User: The target is a bacterial DUF2787 domain-containing protein.

Target sequence: MTIPFHRDGVSLLVTEPLLVLLNQEAVKYNFDLEQLTRLTFSFRNPDYQPQSGGVHPVEIQLIHGLDGWLFDYVTDFSYQGLGQDTELCKELDFHFLDNEHYLQGWGPLPMADAQELFNMWQNSFLAYAQLGFFTVTVSGD

Starting minibinder: MSPEAERRIKQTENAIIALFEIIKNIGKAIGLIGLAIKNLGLPESVSAKLSETAEEFNKIIKELRKVIKKLDAKYQRLKAEAAAQ

This is the structural model for those sequences.
Amino acid sequence: MTIPFHRDGVSLLVTEPLLVLLNQEAVKYNFDLEQLTRLTFSFRNPDYQPQSGGVHPVEIQLIHGLDGWLFDYVTDFSYQGLGQDTELCKELDFHFLDNEHYLQGWGPLPMADAQELFNMWQNSFLAYAQLGFFTVTVSGD
Amino acid sequence: MSPEAERRIKQTENAIIALFEIIKNIGKAIGLIGLAIKNLGLPESVSAKLSETAEEFNKIIKELRKVIKKLDAKYQRLKAEAAAQ
């Protein structure tokens, strides 16, 4: 099973290694891609803790378009808050279909400003995945 | 695997994670610098200084990626040595 990505019209440059990674994870499930509207990938490191930090959780959602699958969003989370009230919140949020990206503390960013940040995020994320730092689950609906 | 081997592997792993997180934080700072220059009407001398800082940050990122490559090679060697025991 291979996800037929629609690469044209993607607002940020995604790399081939990212697509390969998502396919490698999705192939572990028996999805009927033609029956699904969305695929959601959850990347987590169970050792990530509020006080010690570590590898941030990531969620990637794809949506079934007319000419193939499109990136909906890529979201990187971190623990935020003080003392006993820490909670896991969005830190970086790249919304491909809305042409809008989010940096914590500044709100939405224009796409042109987001490309370099996405490139840096993508590099670290792929390295973590290659090193085996994530437990990955995939769901479809 | 021995406790010493586990410790060295974990230390290398933590170093790699720390450097990637530093790179991501520097990337966020570069983005904020760009937004500030574009949107806040800063004096020309301040904007020029911020641009210089962003350029230096990009150089630091490139150097950190070189360090990460060396640490990744070390990490893979330590993992291989532990697996051979």

Reply: All structures and binding outcomes here are computed predictions, with no experiment behind them.

User: Does the binder hold the target more tightly with glycine in place of Phe20 and tryptophan in place of Ile23?

Reply: No, predicted binding is weaker. In the starting design, Phe20 on helix 1 lies against target Ser124, Ala127 and Tyr128, while Ile23 grazes target Met120. The variant cannot be placed reliably, so its contacts are unknown. Losing the ring, adding bulk nearby, or both could be responsible. The start remains the working design.

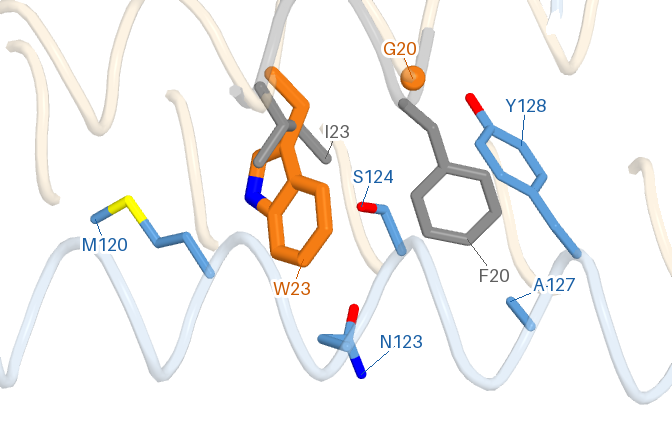
Glycine in place of Phe20 and tryptophan in place of Ile23, overlaid on the earlier pose, with old side chains gray, new ones orange, and target residues including Met120 and Tyr128 blue. Here and below, any dashes link polar atoms that lie close in one sampled model; only those that persist from model to model count as bonds in the text.

User: Leucine in place of Gly31 and arginine in place of Gln76: gain, loss, or wash?

Reply: A large predicted gain. Gly31 on helix 1 has no lasting contact, whereas leucine reaches target His101 and Asp113. On helix 2, residue 76 only skims the target before and after. Filling empty space with leucine is the likelier explanation, though this step does not separate the mutations. Both enter the working design.

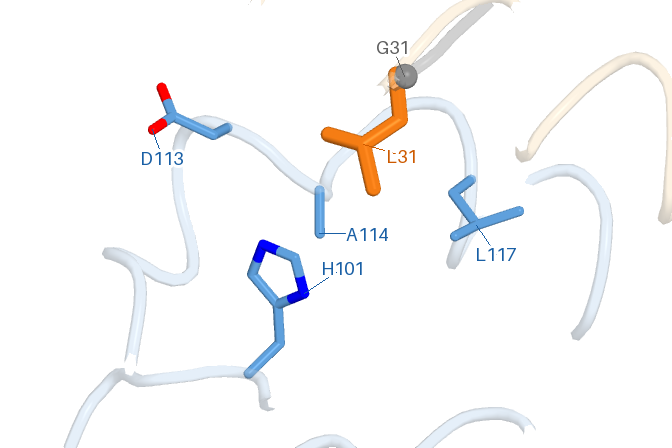
Leucine in place of Gly31, with target His101, Asp113, Ala114 and Leu117.

User: Is methionine in place of Asp72 likely to gain or lose affinity?

Reply: It is predicted to gain. Asp72 on helix 2 hardly reaches target Leu131, but methionine settles against both Ala127 and Leu131. A flexible, nonpolar side chain presumably suits this hydrophobic patch better than a short, charged one. The mutation is kept.

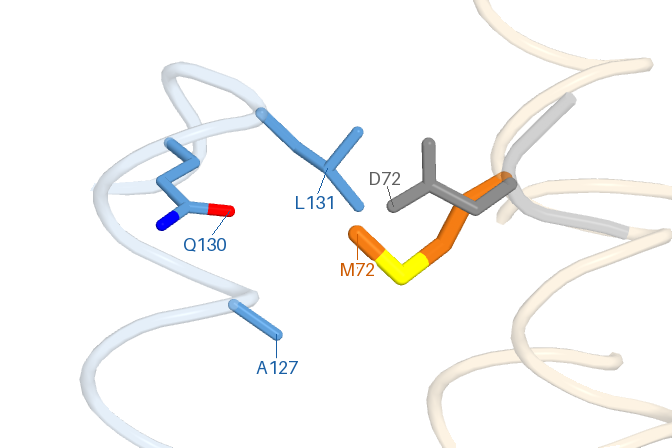
Methionine in place of Asp72, with target Ala127, Gln130 and Leu131.

User: Briefly, what do arginine in place of Phe20 and aspartate in place of Lys38 do to binding?

Reply: They impair it severely in the prediction. Arginine stays against target Ala127 and Tyr128 but loses Ser124. Further along helix 1, Lys38's salt bridge to target Asp113 disappears, and the aspartate finds no partner. Either change could contribute, and neither is kept.

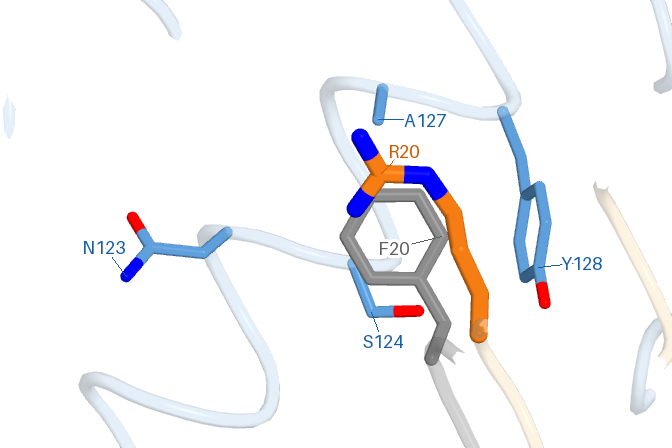
Arginine in place of Phe20, with target Asn123, Ser124, Ala127 and Tyr128.

User: Does the binder attach better with tryptophan in place of Phe20 and aspartate in place of Glu21?

Reply: No, it is expected to attach about as before. Tryptophan retains the phenylalanine's contacts and adds target Asn123. The shorter aspartate avoids Glu21's closeness to the like-charged target Glu91, but binder Lys24 loses its salt bridges to target Asp76 and Glu91. These effects may cancel, and the working design stands.

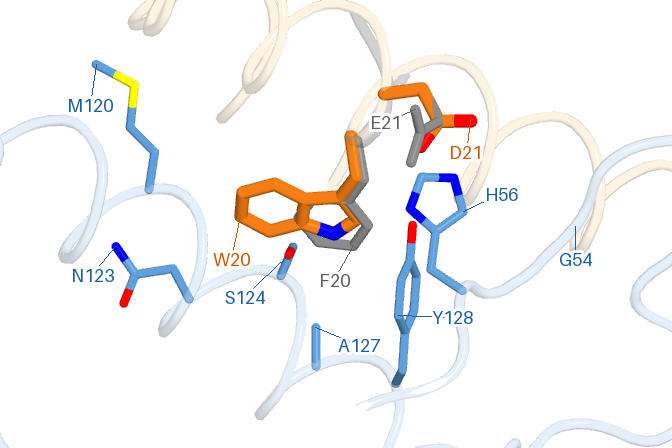
Tryptophan in place of Phe20 and aspartate in place of Glu21, with target Gly54, His56, Asn123 and Tyr128.

User: Is binding tighter with methionine in place of Ile23 and serine in place of Arg65?

Reply: No, predicted binding is essentially unchanged. Ile23 rests on target Met120 in the working design, and methionine touches it more lightly. Serine gives up Arg65's faint contacts from helix 2 to target Met120 and Asn123. Both positions seem peripheral, and neither mutation is kept.

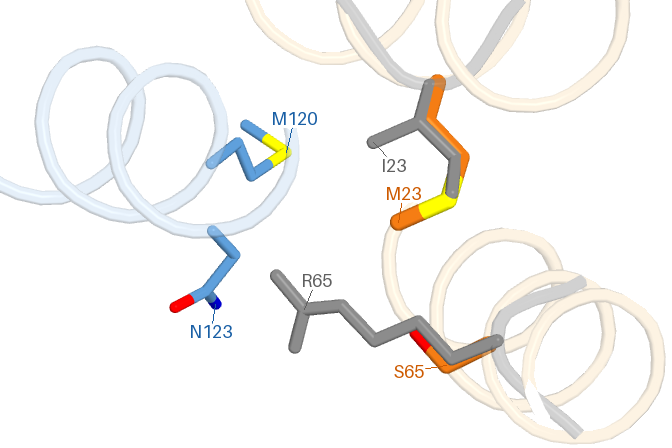
Methionine in place of Ile23 and serine in place of Arg65, with target Met120 and Asn123.

User: Arginine in place of Leu31 and serine in place of Tyr75: gain, loss, or wash?

Reply: A predicted loss. Arginine hydrogen-bonds to target His101 and meets Leu103, but drops leucine's contact with Asp113. On helix 2, Tyr75 covers target Leu131 and Phe133, whereas serine only brushes Leu131. Partly burying a charge or uncovering that hydrophobic patch could outweigh the new bond. Both mutations are dropped.

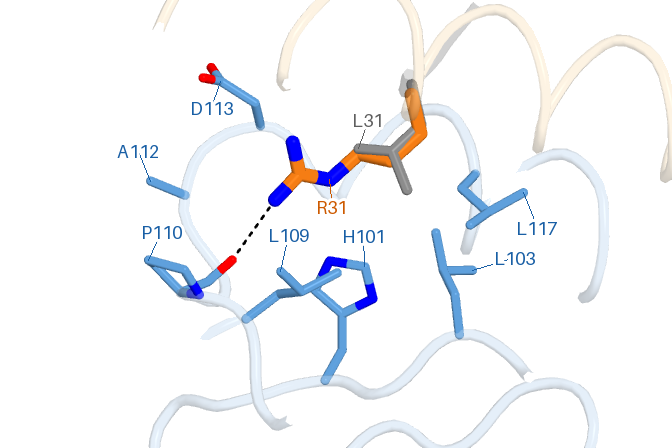
Arginine in place of Leu31, with target His101, Leu103, Asp113 and Leu117.

User: Assess phenylalanine in place of Lys28 and tyrosine in place of Leu32: is affinity likely to rise or fall?

Reply: Likely neither; predicted affinity holds. On helix 1, phenylalanine keeps the lysine's packing against target Glu91, Leu92, Leu103 and Leu117, without the salt bridge to Glu91. Tyrosine meets target Leu103 and Trp106 just as leucine does. The rings reach no new partners, and the working design is unchanged.

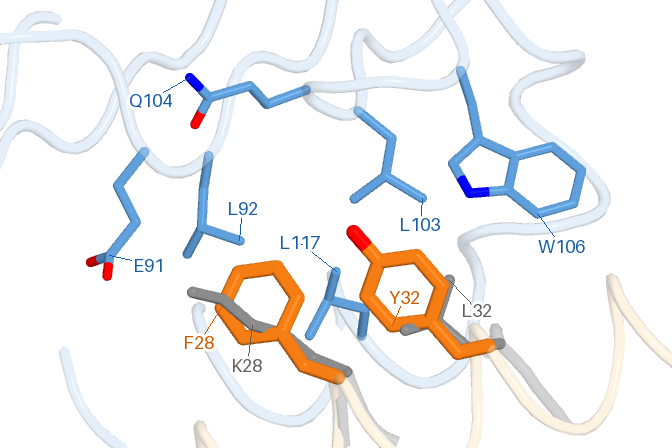
Phenylalanine in place of Lys28 and tyrosine in place of Leu32, with target Glu91, Leu92, Leu103 and Trp106.

User: In short, how do arginine in place of Phe20 and glutamine in place of Arg76 affect binding?

Reply: They sharply impair predicted binding. Of the ring's three target partners, arginine keeps only Tyr128, and glutamine loosens the contact Arg76 makes here with target Leu131. Binder Ile16 and Ile23 also lose their packing. The thinner hydrophobic contact in this pose may explain the drop. Neither mutation is kept.

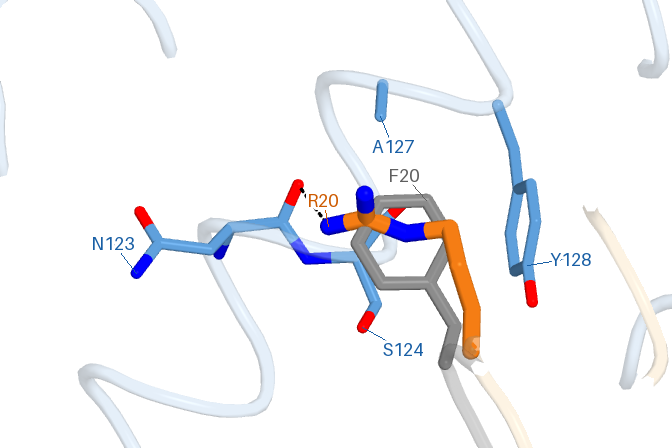
Arginine in place of Phe20, beside target Ser124, Ala127 and Tyr128.

User: Is attachment better with glycine in place of Lys10 and leucine in place of Ile30?

Reply: No, it is modelled as about the same. Glycine removes Lys10's salt bridge to Asp47 in a target loop, while either residue at binder position 30 just grazes target Met120. The bridge, early in helix 1, seems dispensable, as ion pairs exposed to water often are. The working design stays.

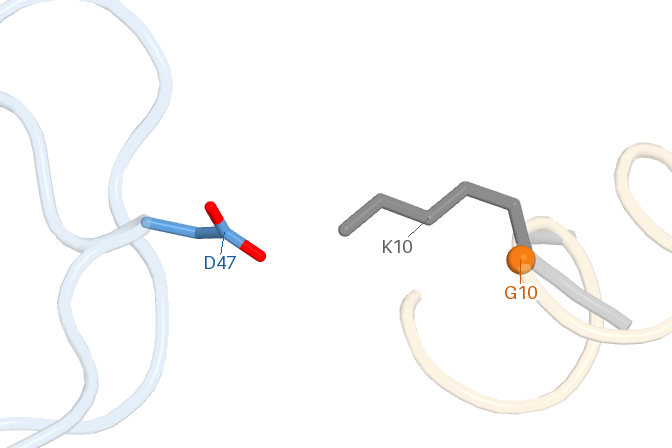
Glycine in place of Lys10, with target Asp47.

User: Does valine in place of Leu35 tighten binding?

Reply: No, computed binding hardly changes. Leu35 on helix 1 sits against target Leu109 and Asp113, and the shorter valine only skims Asp113. That packing apparently adds little. Leucine stays.

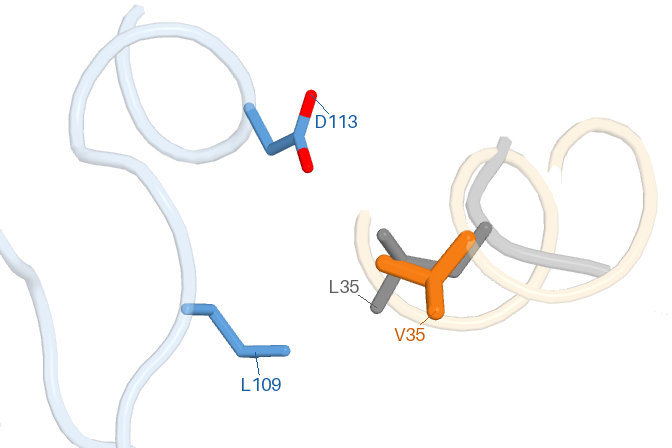
Valine in place of Leu35, with target Leu109 and Asp113.

User: Quick check on valine in place of both Leu31 and Met72: gain, loss, or wash?

Reply: A predicted wash. Val31 trades target His101 and Asp113 for Leu103 and Leu117, while Val72 keeps target Leu131 but loses Ala127. A smaller hydrophobic side chain seems adequate at both sites, though neither is adopted.

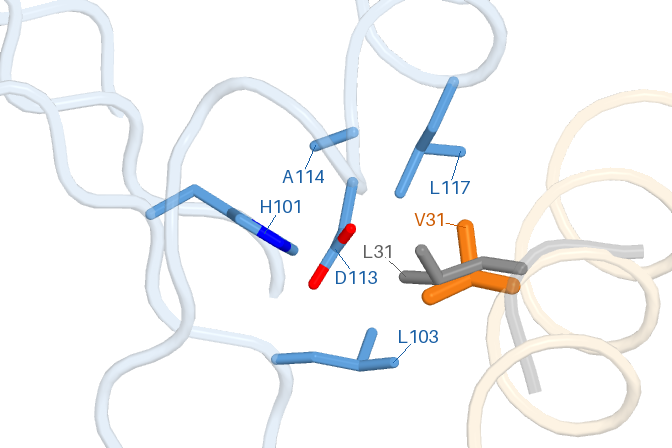
Valine in place of Leu31, with target His101, Leu103, Asp113 and Leu117.

User: Would valine in place of Tyr75 and glutamine in place of Arg76 raise or lower affinity?

Reply: Probably neither; affinity is expected to hold. Valine loses target Phe133 but stays against Leu131, which glutamine touches more lightly than arginine does. This suggests that a nonpolar contact suffices at binder position 75, and that Arg76 contributes little to the earlier gain. The working design stands.

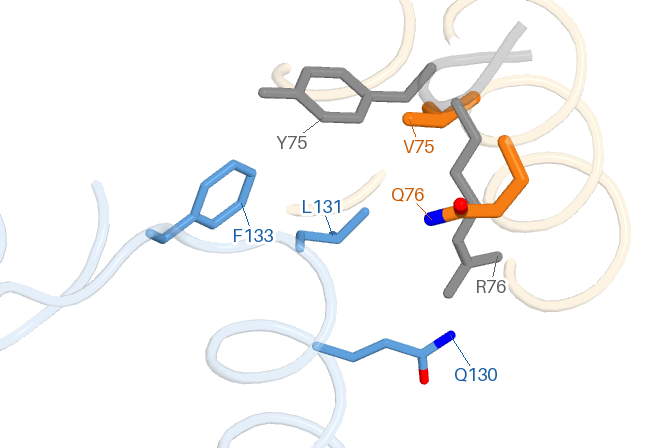
Valine in place of Tyr75 and glutamine in place of Arg76, with target Gln130, Leu131 and Phe133.

User: Briefly: valine in place of Glu13 and binding?

Reply: No predicted effect. Both side chains reach from helix 1 to target Phe133. Valine removes a negative charge near target Asp47, but binder Lys10's salt bridge to that residue also goes, perhaps offsetting the relief. Glutamate stays.

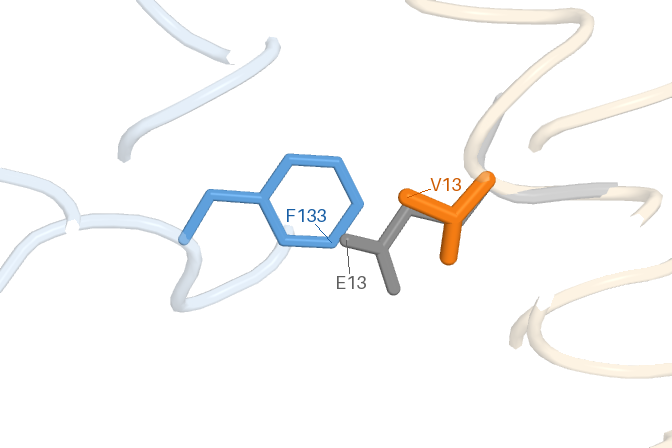
Valine in place of Glu13, with target Phe133.

User: With arginine in place of Asn58 and valine in place of Ile61, does the binder attach better?

Reply: Yes, it is predicted to attach better. Asn58 on helix 2 scarcely meets target Met120, whereas the longer, positive arginine lies along target Glu116 and forms a salt bridge with it. Valine preserves Ile61's contact with target Met120. The new bridge is a plausible cause, although the mutations are not separated. Both join the working design.

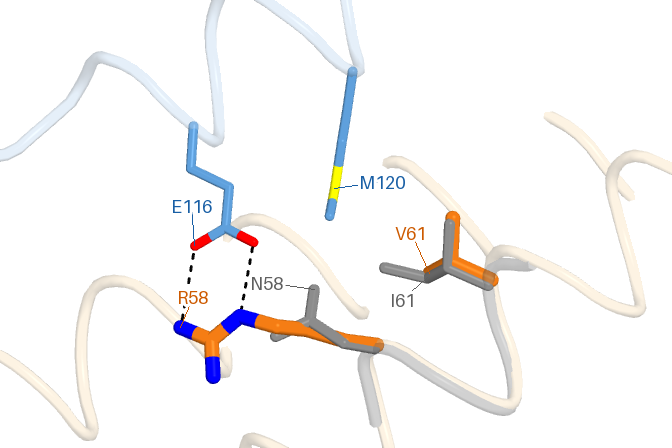
Arginine in place of Asn58 and valine in place of Ile61, with target Glu116 and Met120.

User: Do threonine in place of Phe20 and methionine in place of Tyr75 give tighter binding?

Reply: No, modelled binding is weaker. Threonine keeps target Ser124 and Tyr128 but misses Ala127, and methionine keeps target Leu131 but misses Phe133. Since valine at binder position 75 loses the same contact without evident cost, suspicion falls on the smaller side chain at 20. Neither mutation is kept.

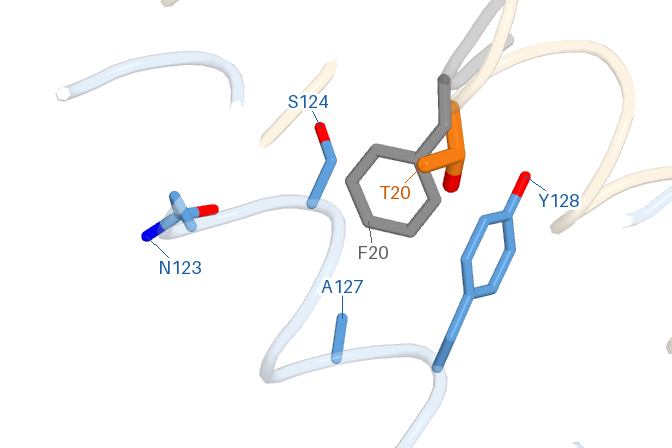
Threonine in place of Phe20, with target Ser124, Ala127 and Tyr128.

User: Arginine in place of Phe20 and aspartate in place of Met72: gain, loss, or wash?

Reply: A wash, by prediction. Arginine loses target Ala127 but lies against Ser124 and Tyr128, and here hydrogen-bonds to Asn123 and Ser124. Aspartate gives up most of methionine's contact with target Ala127 and Leu131. The hydrogen bonds may compensate, but the contacts do not fully explain the result, given the other two Arg20 variants' steep losses and Met72's earlier benefit. The working design is unchanged.

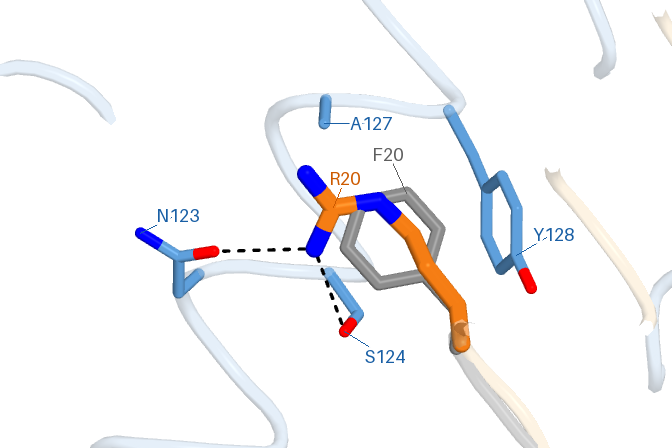
Arginine in place of Phe20, near target Asn123, Ser124, Ala127 and Tyr128.

User: Which design is best overall?

Reply: The working design carrying Leu31, Arg58, Val61, Met72 and Arg76. It is predicted to bind far better than the start, with a confidently modelled interface.

Final sequence: MSPEAERRIKQTENAIIALFEIIKNIGKAILLIGLAIKNLGLPESVSAKLSETAEEFRKIVKELRKVIKKLMAKYRRLKAEAAAQ

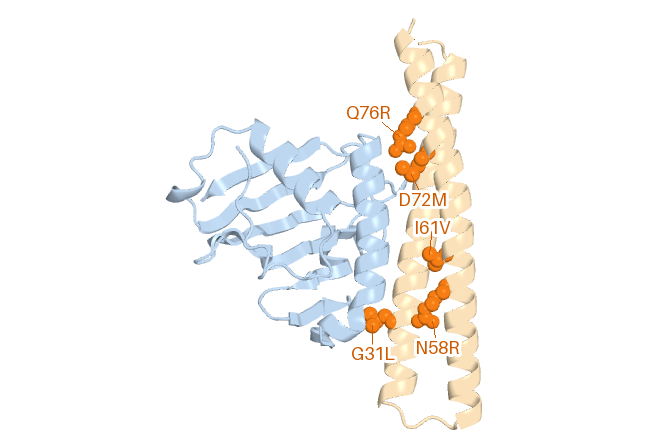
The whole final complex, with the target pale blue, the binder pale orange, and side chains that differ from the start as orange spheres.

User: What does this target want from a binder?

Reply: The predictions favor hydrophobic contact from both helices, supported by positive charges facing the target's acidic residues. On helix 1, they favor phenylalanine or tryptophan at position 20, against target Ser124, Ala127 and Tyr128, and leucine or valine at 31. On helix 2, they favor nonpolar side chains over target Leu131: methionine or valine at 72, and tyrosine or valine at 75.

Arginine at 58, facing target Glu116, is favored together with valine at 61, against target Met120. Binder Lys24, Lys28 and Lys38 pair with target Asp76, Glu91 and Asp113, though no single bridge is shown to be essential. Binder positions 10, 13, 28, 32 and 35 tolerate the replacements tried.

The predictions generally disfavor glycine, threonine or arginine at 20, glycine or arginine at 31, aspartate at 38 or 72, and serine at 75. Most of those cautions rest on paired mutations, and the neutral pairing of Arg20 with Asp72 suggests that a side chain's cost depends on the rest of the design.